Biochemist: The target is a DUF4325 domain-containing protein from Bacteroidota: METKNELIFKIMSYSQSPGPRYCDQGDDSGEDFYHSILNYKFYQAYNEKKTLIIDLDGPDGYASSFLDEAFGNLVYDFGKELVENILKVKSEEEPEWIEMLNDTYEEWEKRRKGGKAPKITIEHPEWYRFMNNKLTQKQWIHLSSGK

The starting nanobody, numbered sequentially along its chain, is: EVQLQASGGGLVQAGGSLRLSCAASGRTSRFSPSAWFRQAPGKEREFVTAILWNGRYASYTDSVKGRFTISRDNAKNTVYLEMNSLKPEDTAVYYCATSSTGGFLYVDDEKYWAYWGQGTQVTVSS

The predicted pose of the binder on its target:
Amino acid sequence: METKNELIFKIMSYSQSPGPRYCDQGDDSGEDFYHSILNYKFYQAYNEKKTLIIDLDGPDGYASSFLDEAFGNLVYDFGKELVENILKVKSEEEPEWIEMLNDTYEEWEKRRKGGKAPKITIEHPEWYRFMNNKLTQKQWIHLSSGK
Amino acid sequence: EVQLQASGGGLVQAGGSLRLSCAASGRTSRFSPSAWFRQAPGKEREFVTAILWNGRYASYTDSVKGRFTISRDNAKNTVYLEMNSLKPEDTAVYYCATSSTGGFLYVDDEKYWAYWGQGTQVTVSS
């Protein structure tokens, strides 16, 4: 969904029952959501100079690990400052997710600055990362490396 | 170097059903999303639906939601479009497309799709 200055994505359109943290734990995982949808929607919003609104309302509920993995990877690839400037999260049914995500942004910014790459459990298409003042699409993490 | 072959079109009465197929050959990407577009006579080609490489997420234009279903069989490198409750305004040449990227990005913009099939004609009589 798109408006003049906003790009809106409802997680309900992805899953009625968002799943666990990693793809190897089950369907509709935070890892899957990030690498299939969220990374590219954020790139689009950056590219078009729009606010990205991620709407959490609708699904049956969330594991905190789903949200932490999805939005944490976003901070790892784009940096906390850029994410906070572009992303807004709507969570009217469960407002406490907004506060949890603020903690996620802080924790993953520290992880990003420390160079502690996120885990993947399956192969994913190349995804965008903001690095050296540029957006680059490539395979940033390789499954066969075992880390 | 990806070749797409669309088939399954035909003439059908309003309310009827058709199933389109799009077979891919050549150097396909495991992660490529796929789409269906359509072009009615005298109109620009328009987005109908797209599906992620793994088949788990699909997007539809509003006019076909609930009537059309996209699916894929990656073992056969084939994408399908099941069309139910067909209407005369669904009459068009239907084109399948695939992207050189793995993301679900700009799916409704035909410029984003790198490879196109030749199309298959769907005609819905009233």

Structural biologist: All structures and outcomes here are computed predictions, and none has been confirmed by experiment.

Biochemist: Is there any binding benefit from Y57D in the nanobody?

Structural biologist: None; it's predicted to be a large liability. Y57, in CDR2, rests against the target's F9, Y14 and I37, and with aspartate there the candidate has no reliable binding pose. A small, charged side chain is probably a poor partner for that hydrophobic patch. The starting design remains the baseline.

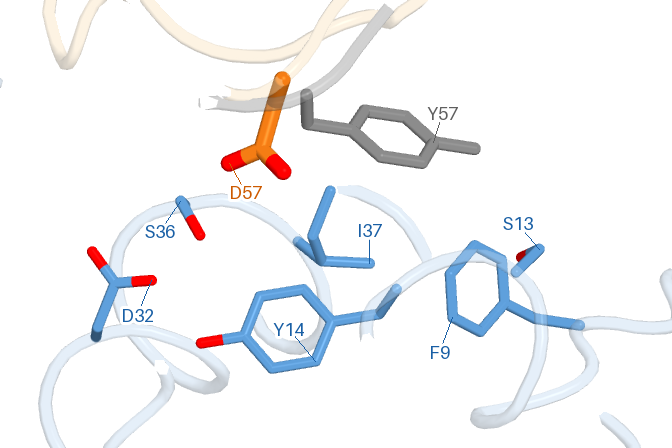
Y57D near target F9, Y14 and I37, with the old side chain gray, the new one orange and target residues blue. Each close-up shows one of several predicted models, with close polar atoms joined by dashes; the text follows the consensus of the predictions, so the two can differ.

Biochemist: With R56A/Y57W/L105T, is binding tightened or loosened?

Structural biologist: Greatly loosened in the prediction, with no dependable pose. In the baseline, R56 in CDR2 forms salt bridges with target D27 and D28, while L105 in CDR3 lies against target Y40, Y43 and Q44. Alanine removes the charge, threonine offers less nonpolar surface, and tryptophan may be too bulky at 57. Any of them could be responsible.

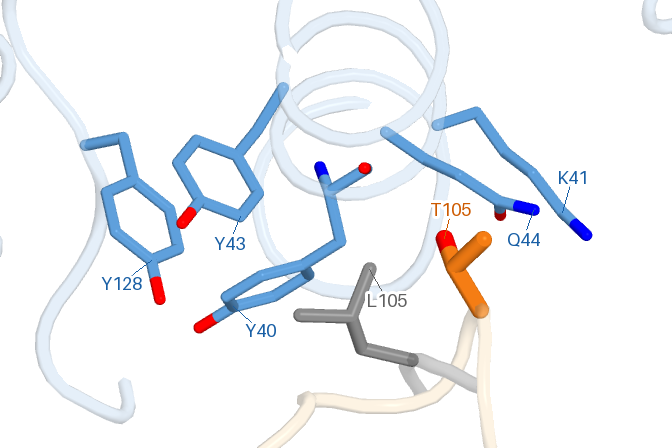
L105T laid onto the earlier design's pose, with target Y40, Y43 and Q44.

Biochemist: How would you classify the effect of S100D/F104W/D108E on binding?

Structural biologist: As a predicted increase, so this becomes the baseline. All three lie in CDR3. Positions 100 and 108 make no lasting contact before or after. F104 only grazes target S36 and Y40, whereas W104 settles against target I37. The larger ring covering a hydrophobic side chain is a plausible explanation, but no candidate separates it from the other two substitutions.

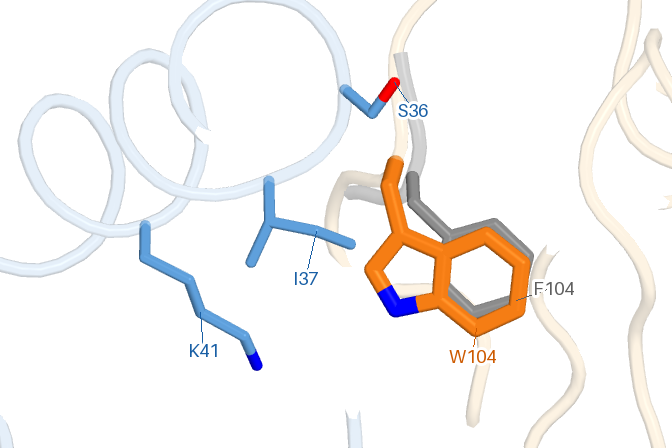
F104W with target S36, I37 and K41.

Biochemist: Is binding diminished in the R30S/L52I/R56K variant?

Structural biologist: Yes, sharply diminished, as modelled. R30 in CDR1 has a salt bridge to target E123, which serine gives up. K56 keeps the bridge to target D27 but not D28. In CDR2, I52 sits against target S36 just as leucine does, and L105 gains contact with target Y128. The lost charge pairs may matter, though the blame can't be divided.

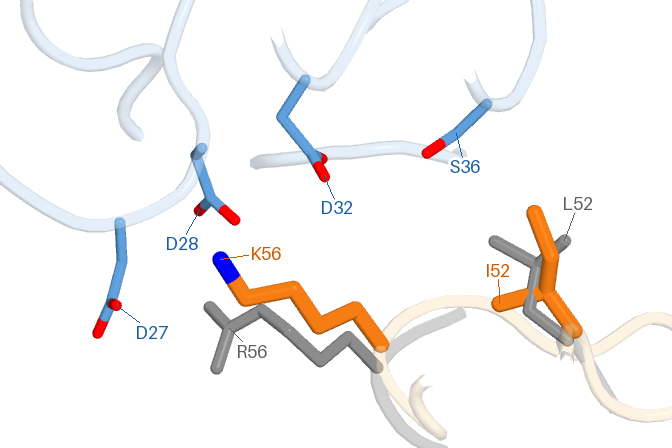
R56K and L52I with target D27, D28 and S36.

Biochemist: What does R56L alone do to affinity?

Structural biologist: It greatly reduces predicted affinity, and the nanobody no longer docks convincingly. Arginine pairs with target D27 and D28, but leucine's side chain offers neither charge nor hydrogen bonds. I infer that this acidic part of the target wants a polar neighbour.

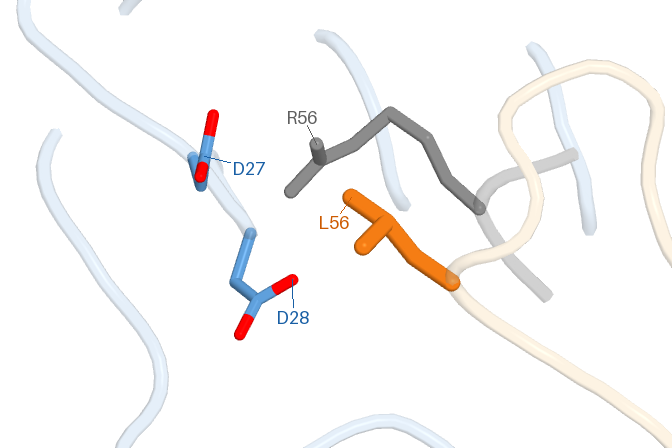
R56L with target D27 and D28.

Biochemist: Does S34M/L52T/W104G bring any binding benefit?

Structural biologist: No, it's a severe liability in the prediction, leaving no trustworthy pose. S34 in CDR1 has no steady contact to lose. Threonine shortens the side chain facing target S36, and glycine removes the whole ring that covers target I37. Losing that ring is a natural suspect, but the other changes could also disturb the loops.

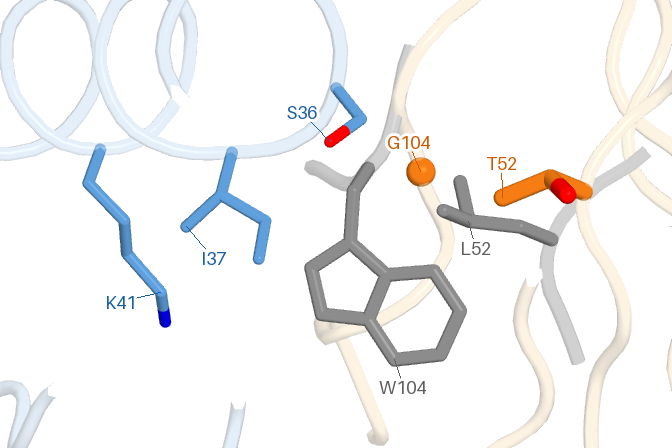
W104G and L52T with target S36, I37 and K41.

Biochemist: Does L52N tighten or loosen binding?

Structural biologist: Seemingly neither, going by the prediction. Asparagine only brushes target S36, where leucine makes fuller contact, and R56 loses its salt bridge to target D28. Apparently neither interaction is essential. With no clear gain, the baseline keeps leucine.

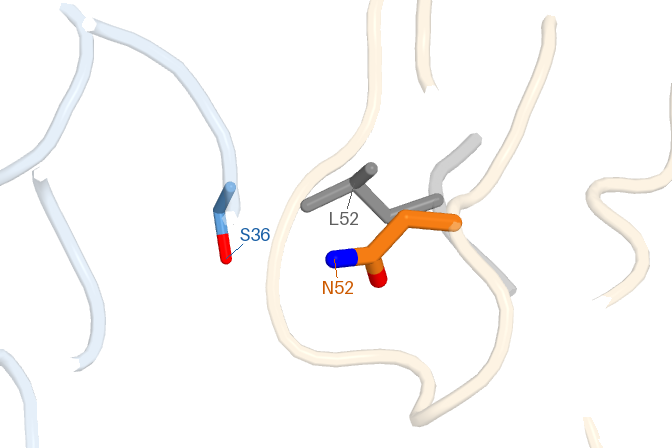
L52N with target S36.

Biochemist: For R30S/F31Y/R56K, is binding increased, decreased or unchanged?

Structural biologist: Decreased by a large predicted margin, and the placement becomes uncertain. F31 in CDR1 nestles against the target loop of E123, H124 and P125, where tyrosine would have to fit an extra hydroxyl. However, R30S and R56K again alter the residues that pair with target acids, so this doesn't establish that tyrosine is at fault.

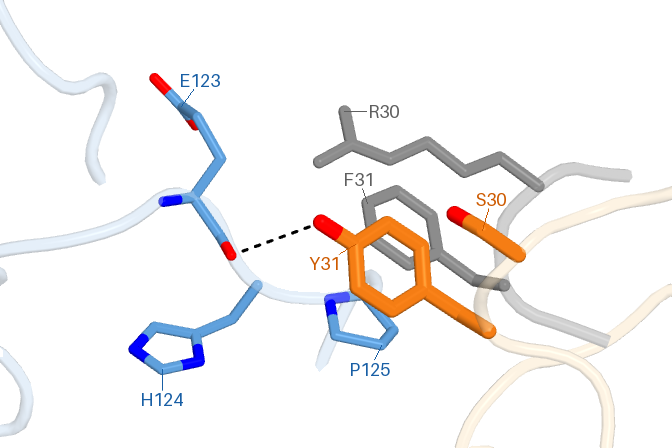
F31Y and R30S with target E123, H124 and P125.

Biochemist: Does Y106F diminish binding?

Structural biologist: Yes, the predicted loss is large. Y106 in CDR3 leans on target Q44 and E48 and hydrogen bonds to target N47 and E48. Phenylalanine keeps only the contact with Q44. Since the two side chains differ by just a hydroxyl, that group probably anchors the ring to this polar stretch of helix.

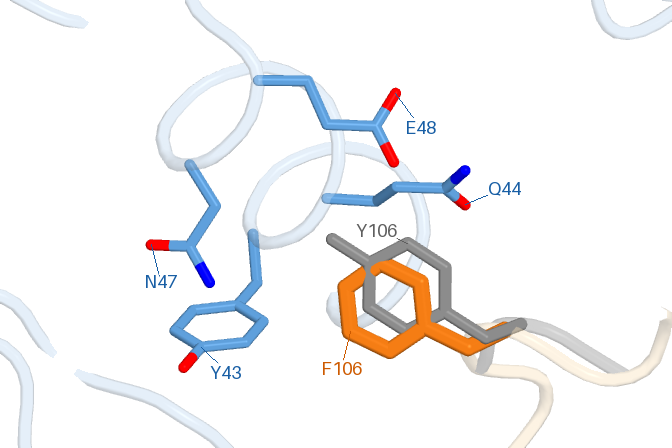
Y106F with target Q44, N47 and E48.

Biochemist: What happens to affinity with L52Y?

Structural biologist: Predicted affinity falls. Tyrosine still meets target S36, but its neighbours change partners. Y57 gains a hydrogen bond to target D32 and W104 reaches target Y40, while R56 stops lying against target D27 and Y57 leaves target F9 and I37. The bulky ring seems to shift the interface, and the new contacts evidently don't repay the lost packing.

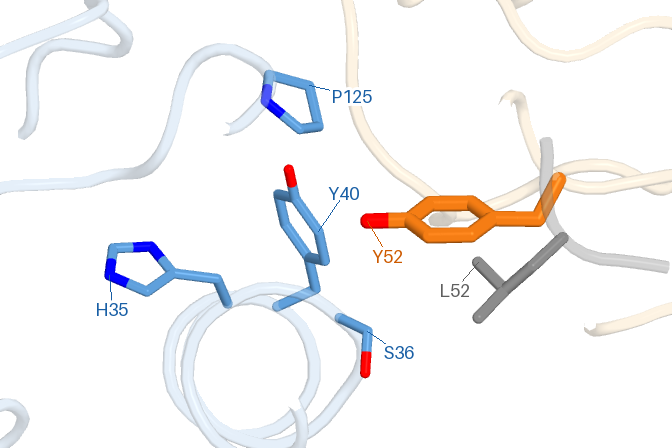
L52Y with target H35, S36 and Y40.

Biochemist: Is anything gained in binding from G102M?

Structural biologist: No, it's a predicted liability. G102 in CDR3 lightly touches target Y40 and P125, and methionine finds no stable contact in return. Those small changes hardly explain the result. Glycine may allow a loop shape that methionine disfavors.

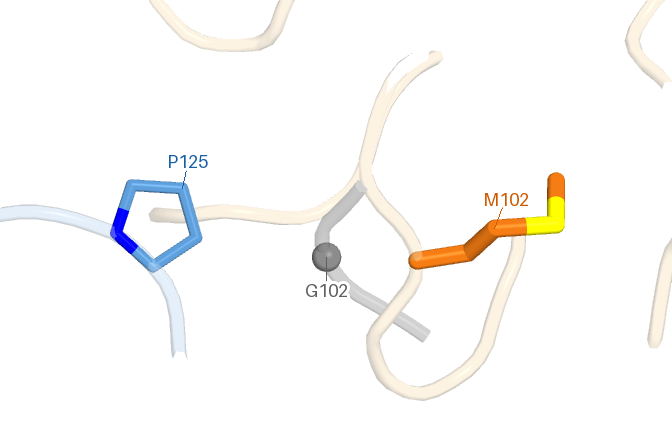
G102M with target P125.

Biochemist: And with G103I, is binding tighter or looser?

Structural biologist: Much looser, by the look of the prediction, which yields no convincing pose. G103 in CDR3 just skims target Y40. Isoleucine branches close to the backbone, so it may crowd that ring or restrict the loop.

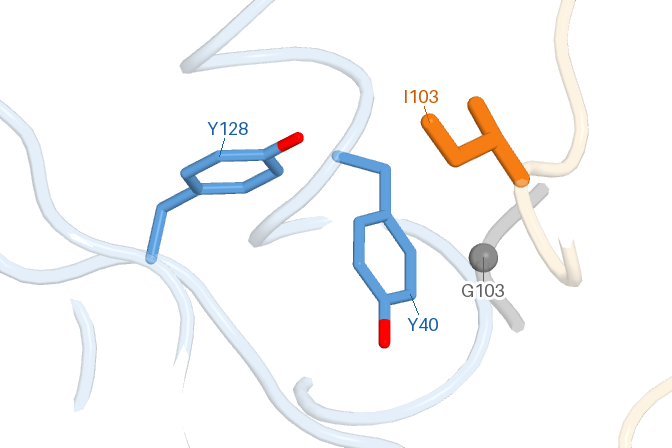
G103I with target Y40 and Y128.

Biochemist: How do you classify R56N's effect on binding?

Structural biologist: Increased, as computed, and this candidate becomes the baseline. Position 56 gives up its salt bridges with target D27 and D28 and instead hydrogen bonds to target D32 and S36. L105 also picks up target Y128. The short amide may suit these helix residues better than a long, flexible arginine suits the acid pair. Together with R56L, that suggests hydrogen bonding matters here and positive charge is dispensable.

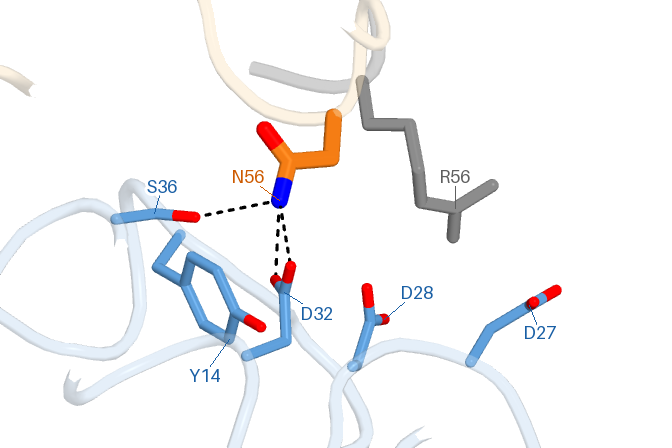
R56N with target D27, D28, D32 and S36.

Biochemist: Is binding diminished by F31L/Y57L/Y106L?

Structural biologist: Yes, heavily so in the prediction, with no reliable pose. Three aromatic rings go at once: F31 on the target's E123 to P125 loop, Y57 on target F9, S13, Y14 and I37, and Y106 on target Q44. Leucine is hydrophobic but lacks their flat faces, and it can't hydrogen bond to target N47 and E48. The individual costs are unknown.

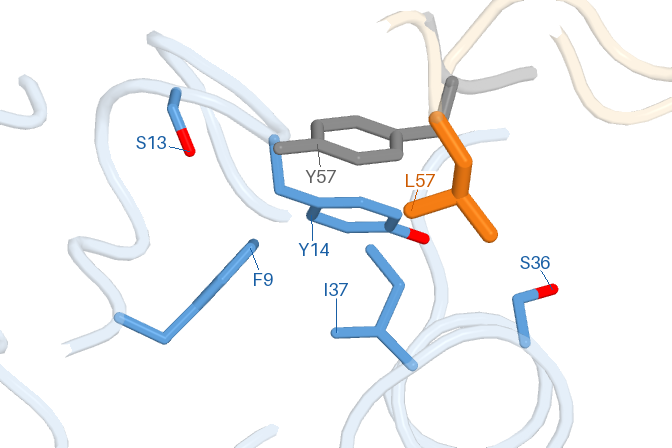
Y57L laid onto the earlier design's pose, with target F9, S13, Y14 and I37.

Biochemist: What does L52Q/N56S/Y57I do to affinity?

Structural biologist: It reduces expected affinity drastically, and no credible complex emerges. Glutamine puts a longer polar group by target S36, serine may be too short to bridge target D32 and S36, and isoleucine would cover less of the patch around target F9 and Y14. These CDR2 changes come together, so none can be singled out.

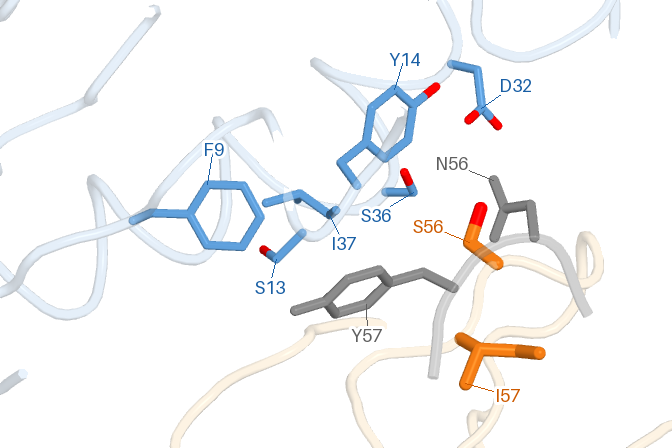
Y57I and N56S with target F9, Y14, D32, S36 and I37.

Biochemist: Any binding benefit from F31I/Y57R/Y106I?

Structural biologist: None; it's a major predicted liability, again without a settled pose. Arginine brings a charge to the target's largely hydrophobic F9, Y14 and I37 patch. The isoleucines remove the ring beside target P125 and the hydroxyl serving target N47 and E48. That fits a preference for aromatics without proving it at each position.

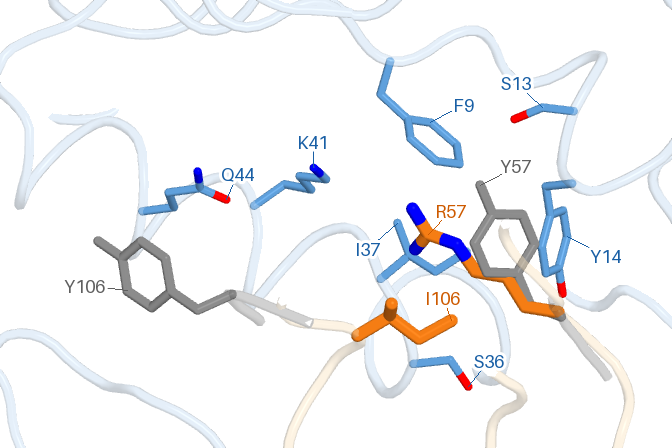
Y57R and Y106I laid onto the earlier design's pose, with target F9, Y14, I37 and Q44.

Biochemist: Does G102P/L105I/Y106F tighten binding or loosen it?

Structural biologist: It loosens predicted binding greatly, leaving the pose in doubt. Proline constrains CDR3 near target Y40 and P125, and isoleucine reshapes the side chain lying among target Y40, Y43, Q44 and Y128. Y106F was very costly alone in the earlier baseline, so it might account for the loss whatever the other two do.

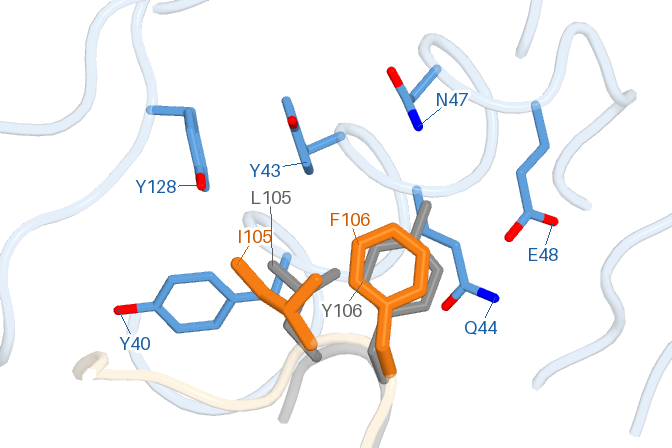
Y106F and L105I with target Y40, Y43, Q44, N47, E48 and Y128.

Biochemist: Which design comes out best overall?

Structural biologist: The one carrying R56N/S100D/F104W/D108E. It has a confidently modelled interface and far better predicted binding than the start: EVQLQASGGGLVQAGGSLRLSCAASGRTSRFSPSAWFRQAPGKEREFVTAILWNGNYASYTDSVKGRFTISRDNAKNTVYLEMNSLKPEDTAVYYCATSDTGGWLYVEDEKYWAYWGQGTQVTVSS

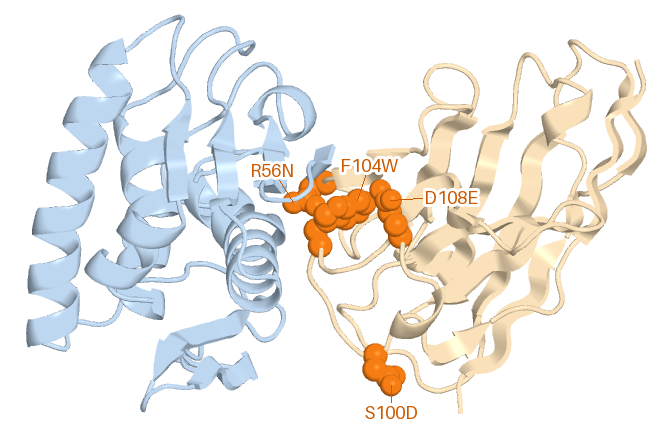
The whole final complex, with the target pale blue, the binder pale orange and the side chains that differ from the start as orange spheres.

Biochemist: So what does this target want from a binder?

Structural biologist: The predictions favor a mostly aromatic and hydrophobic surface with well-placed hydrogen bonds. Single substitutions give the clearest support for three binder positions: tyrosine at 57 on target F9, S13, Y14 and I37; asparagine at 56 bonding to target D32 and S36; and tyrosine at 106, with its hydroxyl available to target N47 and E48.

The best design also has W104 covering target I37, with a backbone hydrogen bond to target S36, and L105 among target Y40, Y43, Q44 and Y128. F31 lies along the target's E123 to P125 loop, and W53 meets P125 too. These look worth keeping, though none is tested in isolation. Beside target S36, position 52 accepts a medium-sized leucine or asparagine.

The predictions argue against aspartate at 57, a nonpolar leucine at 56, a tyrosine ring at 52, losing the hydroxyl at 106, and bulky replacements for the glycines at 102 and 103.